A surface that mixes exposed phenylalanines with arginines and lysines poses an awkward chemical problem: a binder has to cover greasy side chains without stranding the neighboring charges away from water. The target here, the ribonuclease P protein component from Balneolaceae, presents such a surface to a 66-residue minibinder. All structures below are modeled, so every effect on binding is a prediction rather than a measurement.

Target sequence: MTKDRSNQSSASNGDFSLPRGKILRGRKNFQRLFEGDVRILRKKHVGLRYHLTDDPSSGCLLGFIVKKSLGDAHKRNHMKRLLREAYRLHQHILTDPLQRIQRTLHGAFMAHTVDASFAEVEHDVTSLLAQVRDQLPTTSPDHS

Starting binder sequence: PNFKNISPEAERVAEELYDLVVKNDGVQSAQFIREATKDLSPKDSELAVARFMDMLMEYYGIPDDQ

In silico complex, binder last:
């Protein structure tokens, strides 16, 4: 009579989904990425700008930015898709540790080029996510 | 906010912020924003930052609802 065994966060469709509610959007959210307390990490092809929040209702929100000077719209949209796919496949590197410390994060991946392959983008995105994980506080900020 | 009645001074501050952040490739801009808006009224400061952000979102190709 035991049927509730779907608590395992295996590589199912739910674990790799990146619905619109997990995408950073809105002017105020992007504005905050340029305020103080923002962390900026850089890898060869991709950077990440982020800050931690205490608001659990927003969840972990990531955006994907390719500035217009890097290429035409077709190339920029292709790079945005590569960034989004790389994050979608590896998001648990970041979201699992954040859930354990009860923190949320708003951030944006920023491409430095439109000419990187998916493998290069995926390597940098994965490395950035691991670097954020390794820099997270090891203890929850609650002291009550 | 939108730009219904943005003053000329707030518009100029928005342009200065945009130029500064773009020239520095989007590096830490919070101090730039504070310095550029410190002499503006709270309303003009909010509008200047919102205008700057609209310009920056277009520069980076960030859609409003995505």
């Amino acid at each position: 009579m035991t049927k509730d065994r779907s608590n395992q966060s295996s590589a199912s469709n739910g674990d790799f989904s990146l619905p619109r509610g997990k995408i950073l959007r809105g002017r105020k959210n992007f504005q905050r990425l340029f305020e103080g307390d923002v962390r900026i990490l850089r890898k060869k092809h991709v950077g990440l700008r982020y800050h931690l929040t205490d608001d659990p209702s927003s969840g972990c929100l990531l955006g994907f930015i390719v500035k217009k000077s890097l290429g035409d719209a077709h190339k920029r949209n292709h790079m945005k898709r590569l960034l989004r796919e790389a994050y979608r496949l590896h998001q648990h590197i970041l979201t699992d540790p954040l859930q354990r410390i009860q923190r949320t994060l708003h951030g944006a991946f920023m491409a430095h080029t439109v000419d990187a392959s998916f493998a290069e983008v995926e390597h940098d995105v994965t490395s950035l996510l691991a670097q954020v994980r390794d820099q997270l506080p090891t203890t929850s900020p609650d002291h009550s | 906010p939108n730009f219904k009645n943005i003053s000329p001074e707030a518009e100029r501050v928005a342009e200065e912020l945009y130029d500064l952040v773009v020239k520095n490739d989007g590096v830490q801009s919070a101090q730039f924003i504070r310095e550029a808006t410190k002499d503006l009224s709270p309303k003009d400061s909010e509008l200047a930052v919102a205008r700057f952000m609209d310009m920056l979102m277009e520069y980076y190709g960030i859609p409003d609802d995505q």

At the start, the binder's third helix lies against target R27, F30, Q31 and F34, while its second helix meets target F34 and E35. Each variant is built on and compared with the running best, initially this starting design.

## Variant 1: A30R

Binder A30, in the second helix, shares a backbone hydrogen bond with target F34 and rests against target E35. With arginine there, predicted binding is about the same, and the starting design stays. The new residue contacts target G36 instead, and binder V27 picks up target I40, so gains may offset losses.

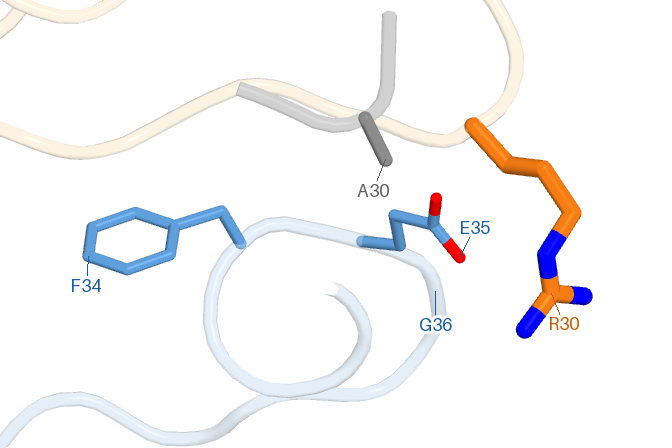
A30R beside target F34, E35 and G36, with the old side chain in gray, the new one in orange and target residues in blue. These views use one predicted model apiece and draw its polar contacts as dashes; the description keeps to bonds found in a majority of the models.

## Variant 2: E46L+R51G+G61S

Binder E46 and R51 sit in the third helix with no lasting target contact, while the backbone of loop residue G61 hydrogen-bonds to target K80. This variant is expected to be a weaker binder and is set aside. It has no reliable modeled placement. Glycine may destabilize the helix, or serine may strain the loop, but the effects cannot be separated.

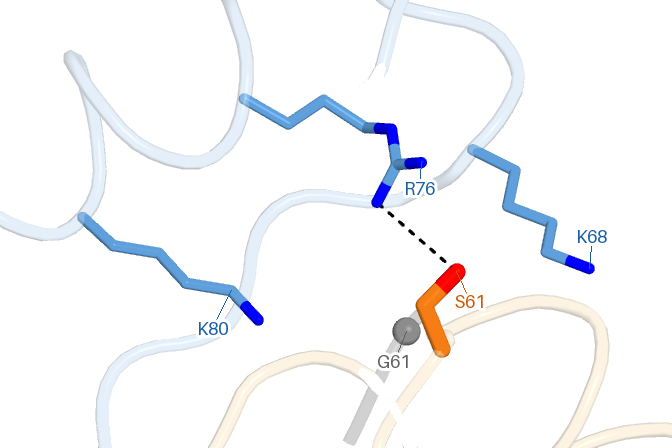
G61S near target K68, R76 and K80.

## Variant 3: P1E+D25Y+A30H

Binder P1 grazes target R27, loop residue D25 forms a salt bridge with target K67, and A30 meets target F34 and E35. Expected binding is essentially unchanged, so none of the substitutions is kept.

Binder E1 finds no steady partner, Y25 lies against target I40, R42 and H112 and hydrogen-bonds to the L41 backbone, and H30 meets target G36 and D37. Binder V49 and A50 lose contacts, suggesting a rearranged interface with no net gain.

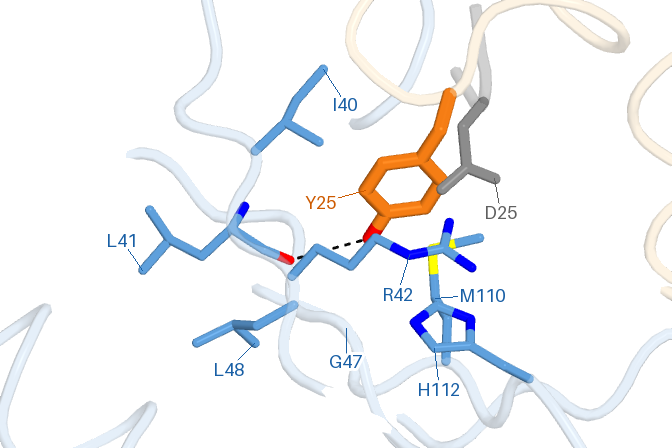
D25Y near target I40, L41, R42 and H112, with the old binder overlaid on the new pose.

## Variant 4: G26W+A30V+D54G

The backbone of binder G26 hydrogen-bonds to target R49, A30 meets target F34 and E35, and D54 in the third helix forms a salt bridge with target R27. The prediction is a weaker binder, with no dependable bound structure. Crowding in the loop and the loss of a partner for target R27 are both plausible causes.

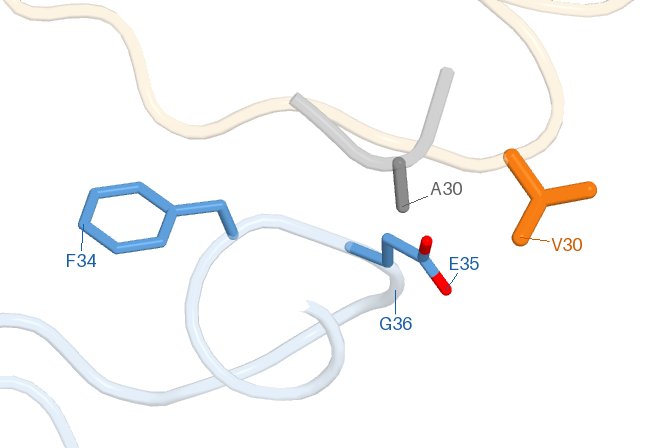
A30V beside target F34, E35 and G36.

## Variant 5: G26S

Here binder G26, the loop's backbone link to target R49, changes alone. The variant is expected to bind about as well as the start, which remains the running best. Serine hydrogen-bonds to target R42, the backbone of binder D25 takes over target R49, and binder V49 loses target Q31. The loop seems able to trade polar partners at little cost.

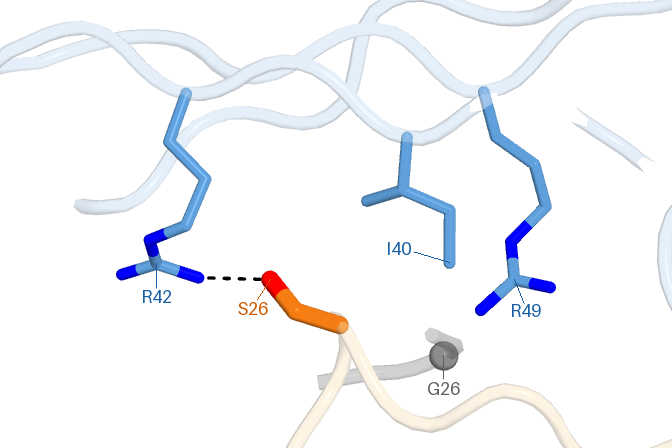
G26S with target I40, R42 and R49, the old binder superimposed on the new pose.

## Variant 6: Q66W

Q66, the binder's last residue, only brushes target R25. With tryptophan in its place, the design is expected to be a far stronger binder and becomes the running best.

W66 settles against target L24, R25, G26, F30 and I65 and makes a backbone hydrogen bond with target G26. Binder L56 and M57 also gain contact with target F30. The broad indole ring probably extends the buried hydrophobic patch and anchors the tail.

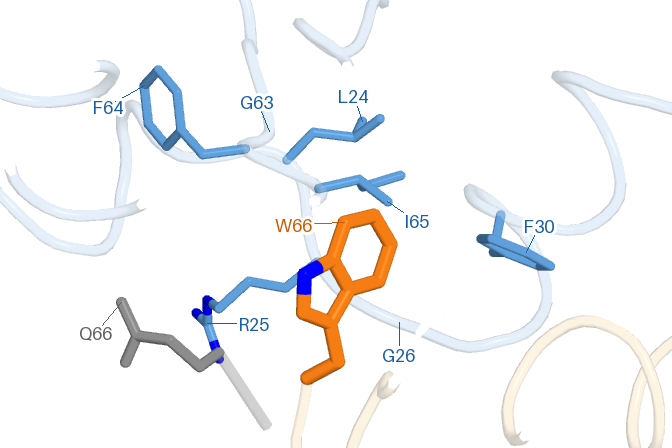
Q66W among target L24, R25, G26, F30 and I65.

## Variant 7: D25M+V27A

In the running best, binder loop residue D25 lightly touches target R42, and the backbone of V27 hydrogen-bonds to target R49. The pair is expected to give a stronger binder, and both substitutions are carried forward.

Neither new residue makes much contact. Nearby, however, binder V21 and S29 gain contact with target F34, and binder G26 bonds to target R49, while binder Q28 loses its contacts. The benefit may come from the way the loop settles.

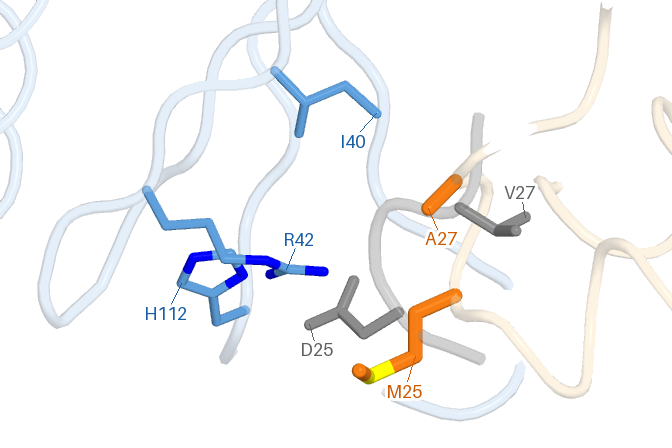
D25M+V27A near target I40, R42 and H112.

## Variant 8: A30H+D54Y+W66Q

Binder A30 meets target F34 and E35, D54 pairs with target R27, and W66 covers target L24, R25, G26 and F30. A far weaker binder is expected from this combination.

H30 keeps the backbone bond to target F34, but Y54 merely leans on target R27 and Q66 retains only target R25. Losing both the salt bridge and the tail anchor likely explains the drop.

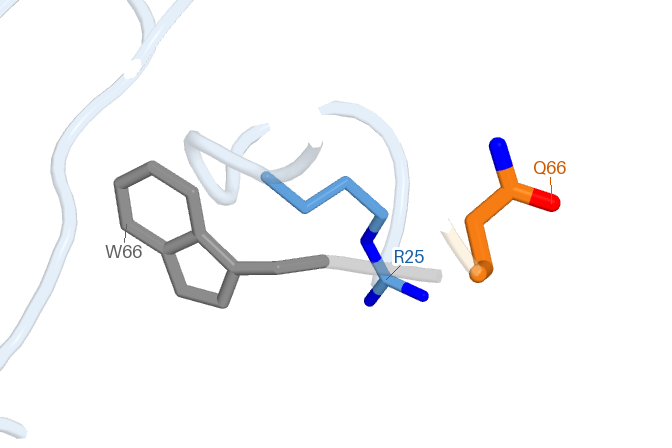
W66Q beside target R25, with the old binder overlaid on the new pose.

## Variant 9: D54H

This substitution isolates binder D54, the salt-bridge partner of target R27. The result is expected to be a far weaker binder. Histidine makes no steady contact, the backbone of binder A50 lets go of target R27, and binder A30 loses target F34 and E35. A good polar partner for this arginine may help seat both helices.

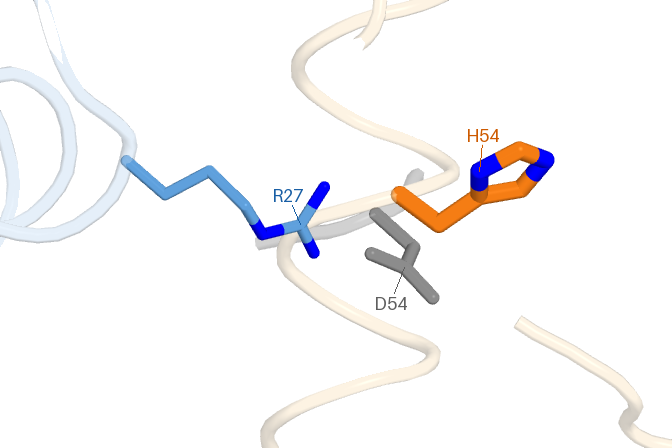
D54H beside target R27.

## Variant 10: S29T+Y59F

Binder S29, in the second helix, nestles against target F34 and hydrogen-bonds to its backbone and to target R49. Binder Y59, in the third, lies along target K67 and hydrogen-bonds to it and to the target K68 backbone. Predicted binding is weaker after the two substitutions.

Both new residues keep their packing and their bonds to the target backbone, but T29 loses the bond to target R49 and F59 the bond to target K67. Either loss could matter, conservative as the changes look.

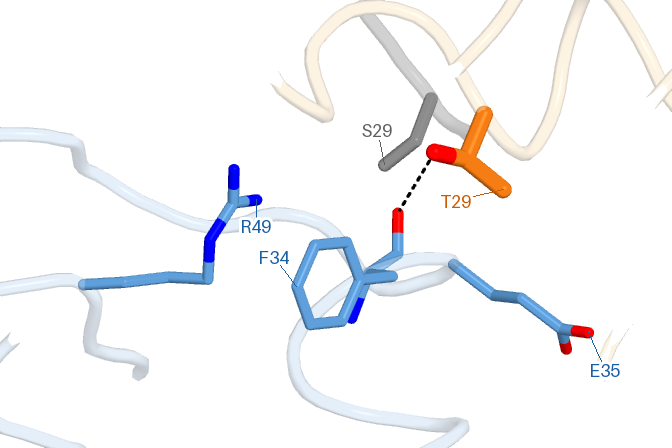
S29T with target F34, E35 and R49.

## Variant 11: M53K+Y60T

In the binder's third helix, M53 contacts target F30 and Q31, and Y60 spans target F30, F34, I65 and K67. This variant is expected to bind far more weakly, and no convincing complex emerges. Placing a charge against the hydrophobic patch while removing a large ring probably undermines the center of the interface.

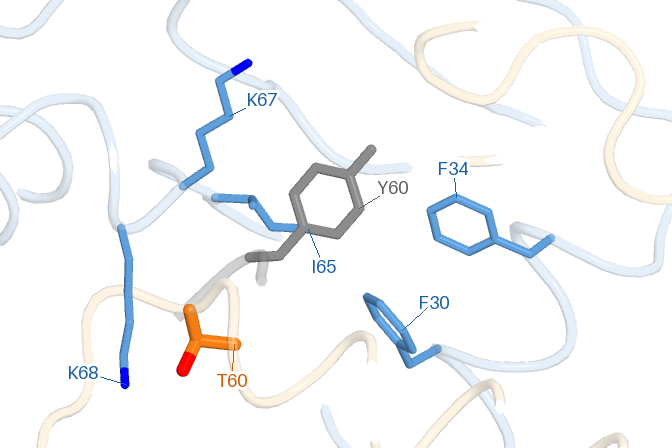
Y60T, overlaid on the earlier design's pose, near target F30, F34, I65, K67 and K68.

## Variant 12: W66T

Binder W66 covers target F30 and the target loop from L24 to G26. Threonine is expected to make a weaker binder, so tryptophan stays. T66 only skims target R25, and the backbone bond to target G26 is gone. Like glutamine, it seems to lack the broad nonpolar face that suits this spot.

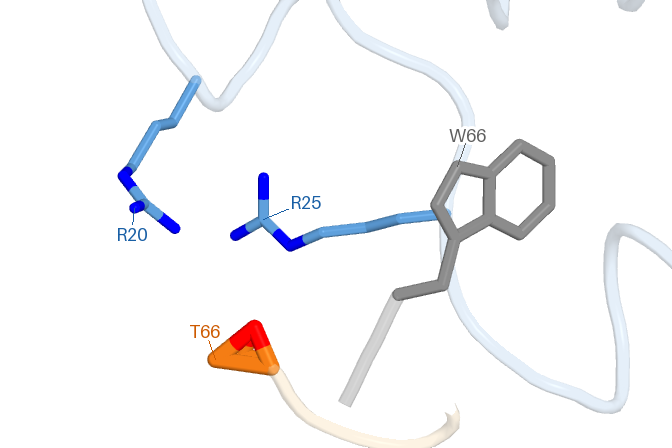
W66T near target R20 and R25, the old binder superimposed on the new pose.

## Variant 13: A27D+M53I+D54S

Binder A27 makes glancing contact with target I40 and R49, M53 rests on target F30 and Q31, and D54 pairs with target R27. Together, the substitutions are expected to yield a stronger binder, which becomes the running best.

D27 forms a salt bridge with target R42, I53 reaches target R27 as well as F30 and Q31, and S54 hydrogen-bonds to target R27. Unlike histidine, serine preserves a polar link to that arginine, which may make losing the old salt bridge affordable. No single substitution can be given the credit.

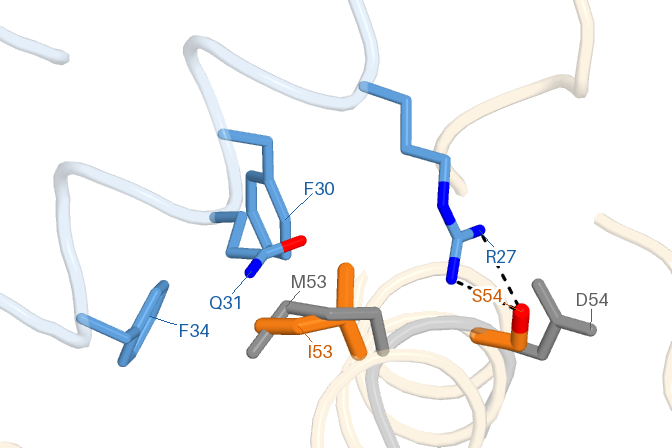
M53I+D54S against target R27, F30, Q31 and F34.

## Variant 14: I53Y+L56F+M57H

Binder I53, L56 and M57 form the face of the third helix that covers target R27, F30, Q31 and F34. With rings at all three positions, the design is expected to be a far weaker binder. Its placement is too uncertain to read contacts from, but bulky, rigid side chains may not fit where aliphatic ones did.

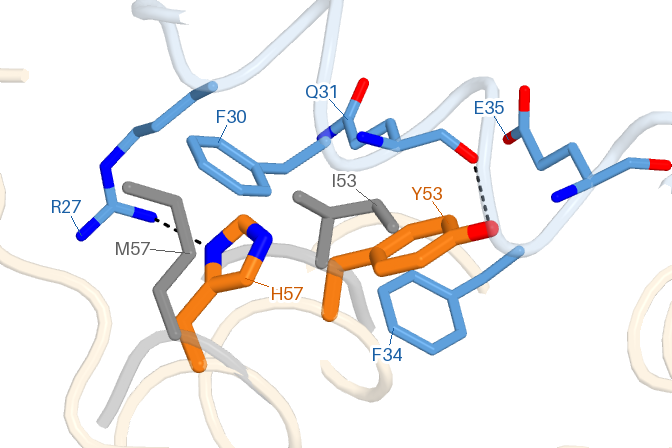
I53Y+M57H near target R27, F30, Q31, F34 and E35.

## Variant 15: Y59A+G61E

Binder Y59 holds target K67 through packing and a hydrogen bond, while G61 sits at the fringe of target K68, R76 and K80. The expectation is a far weaker binder.

E61 does form salt bridges with target R76 and K80. However, A59 keeps only its backbone bond to target K68, binder E58 loses its salt bridge to that lysine, and binder W66 slips off target F30 and I65. The new charge pairs apparently cannot repay those losses, and replacing glycine may carry its own cost.

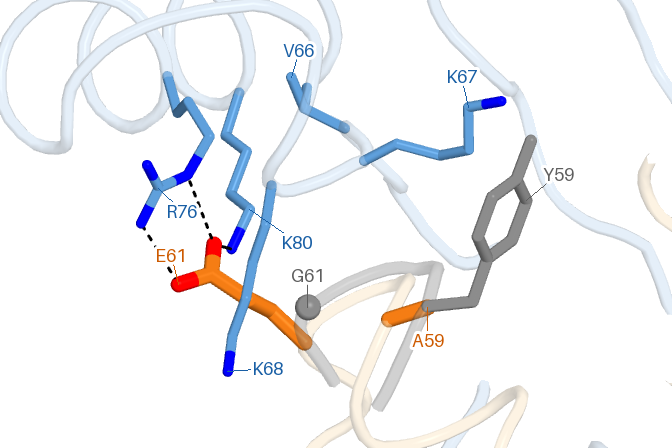
Y59A+G61E with target V66, K67, K68, R76 and K80.

## Variant 16: S29I

Binder S29 links the backbone of target F34 and target R49 through hydrogen bonds. Isoleucine is expected to make the design a far weaker binder, leaving no trustworthy bound arrangement. It is larger than serine and has no hydroxyl, so the likely cause is a tight, polar site that cannot accept it.

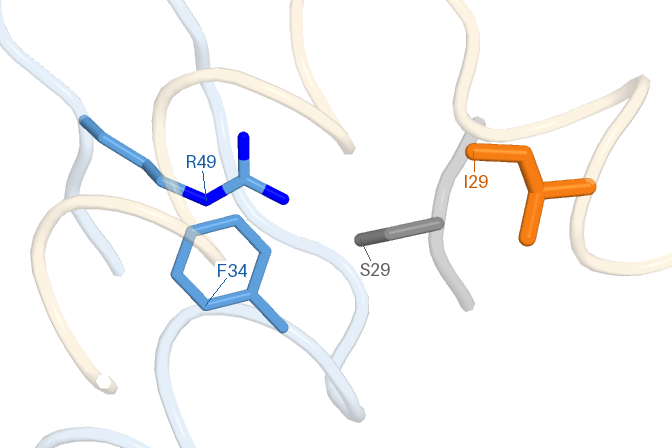
S29I, overlaid on the earlier design's pose, beside target F34 and R49.

## Variant 17: A30W+I53M

Binder A30 shares a backbone hydrogen bond with target F34, and I53 touches target R27, F30 and Q31. This pair is predicted to bind far more weakly.

W30 spreads over target Q31, F34 and E35, but binder M53 and P1 lack contact with target R27, binder V21 leaves target F34, and binder M25 loses its bond to target R42. Tryptophan may wedge its neighbors away, although the return to methionine could also contribute.

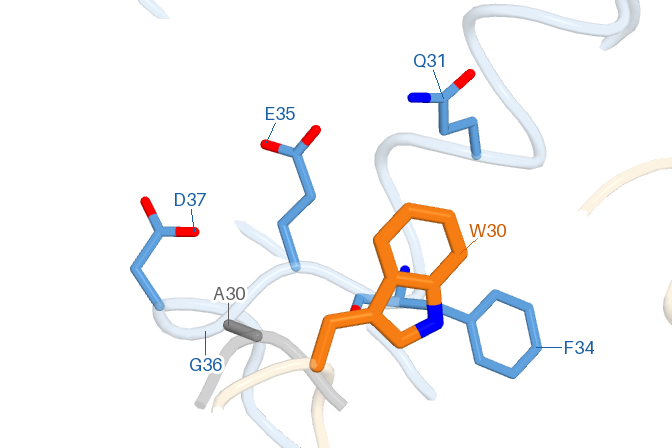
A30W near target Q31, F34, E35, G36 and D37.

## What this target wants

The overall best is variant 13, which differs from the start by D25M+V27D+M53I+D54S+Q66W. It is expected to be a far stronger binder than the start, and its interface is modeled with confidence.

Final binder sequence: PNFKNISPEAERVAEELYDLVVKNMGDQSAQFIREATKDLSPKDSELAVARFISMLMEYYGIPDDW

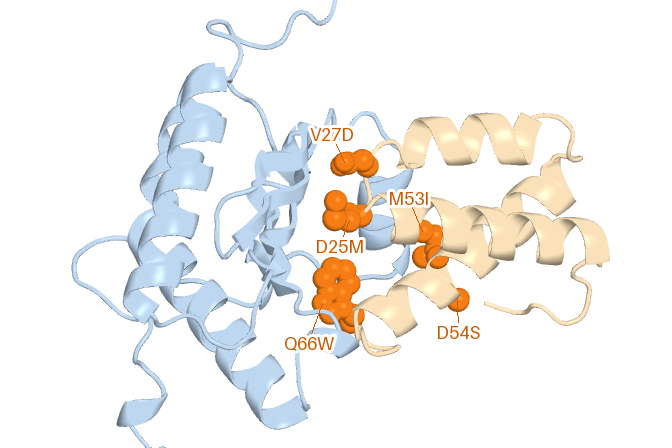
The whole final complex, with the target in pale blue, the binder in pale orange and side chains that differ from the start as orange spheres.

The predictions favor a close-fitting hydrophobic cover for target F30, F34 and I65, supplied by binder I53, L56, M57, Y60 and I62. Tryptophan at binder position 66 extends that cover and gives the clearest gain from a single substitution.

Around this center, they favor well-placed polar groups: a small hydroxyl-bearing serine at binder position 29, and aspartate or serine at 54 to engage target R27. Binder D27 facing target R42 and binder Y59 along target K67 also fit, though the evidence comes from combined substitutions.

The predictions argue against isoleucine at binder position 29, histidine at 54 and smaller polar residues at 66. Combinations that put charge or extra rings on the third helix's hydrophobic face also fare poorly. New contacts at the rim look worthwhile only when the central packing and its polar supports stay in place.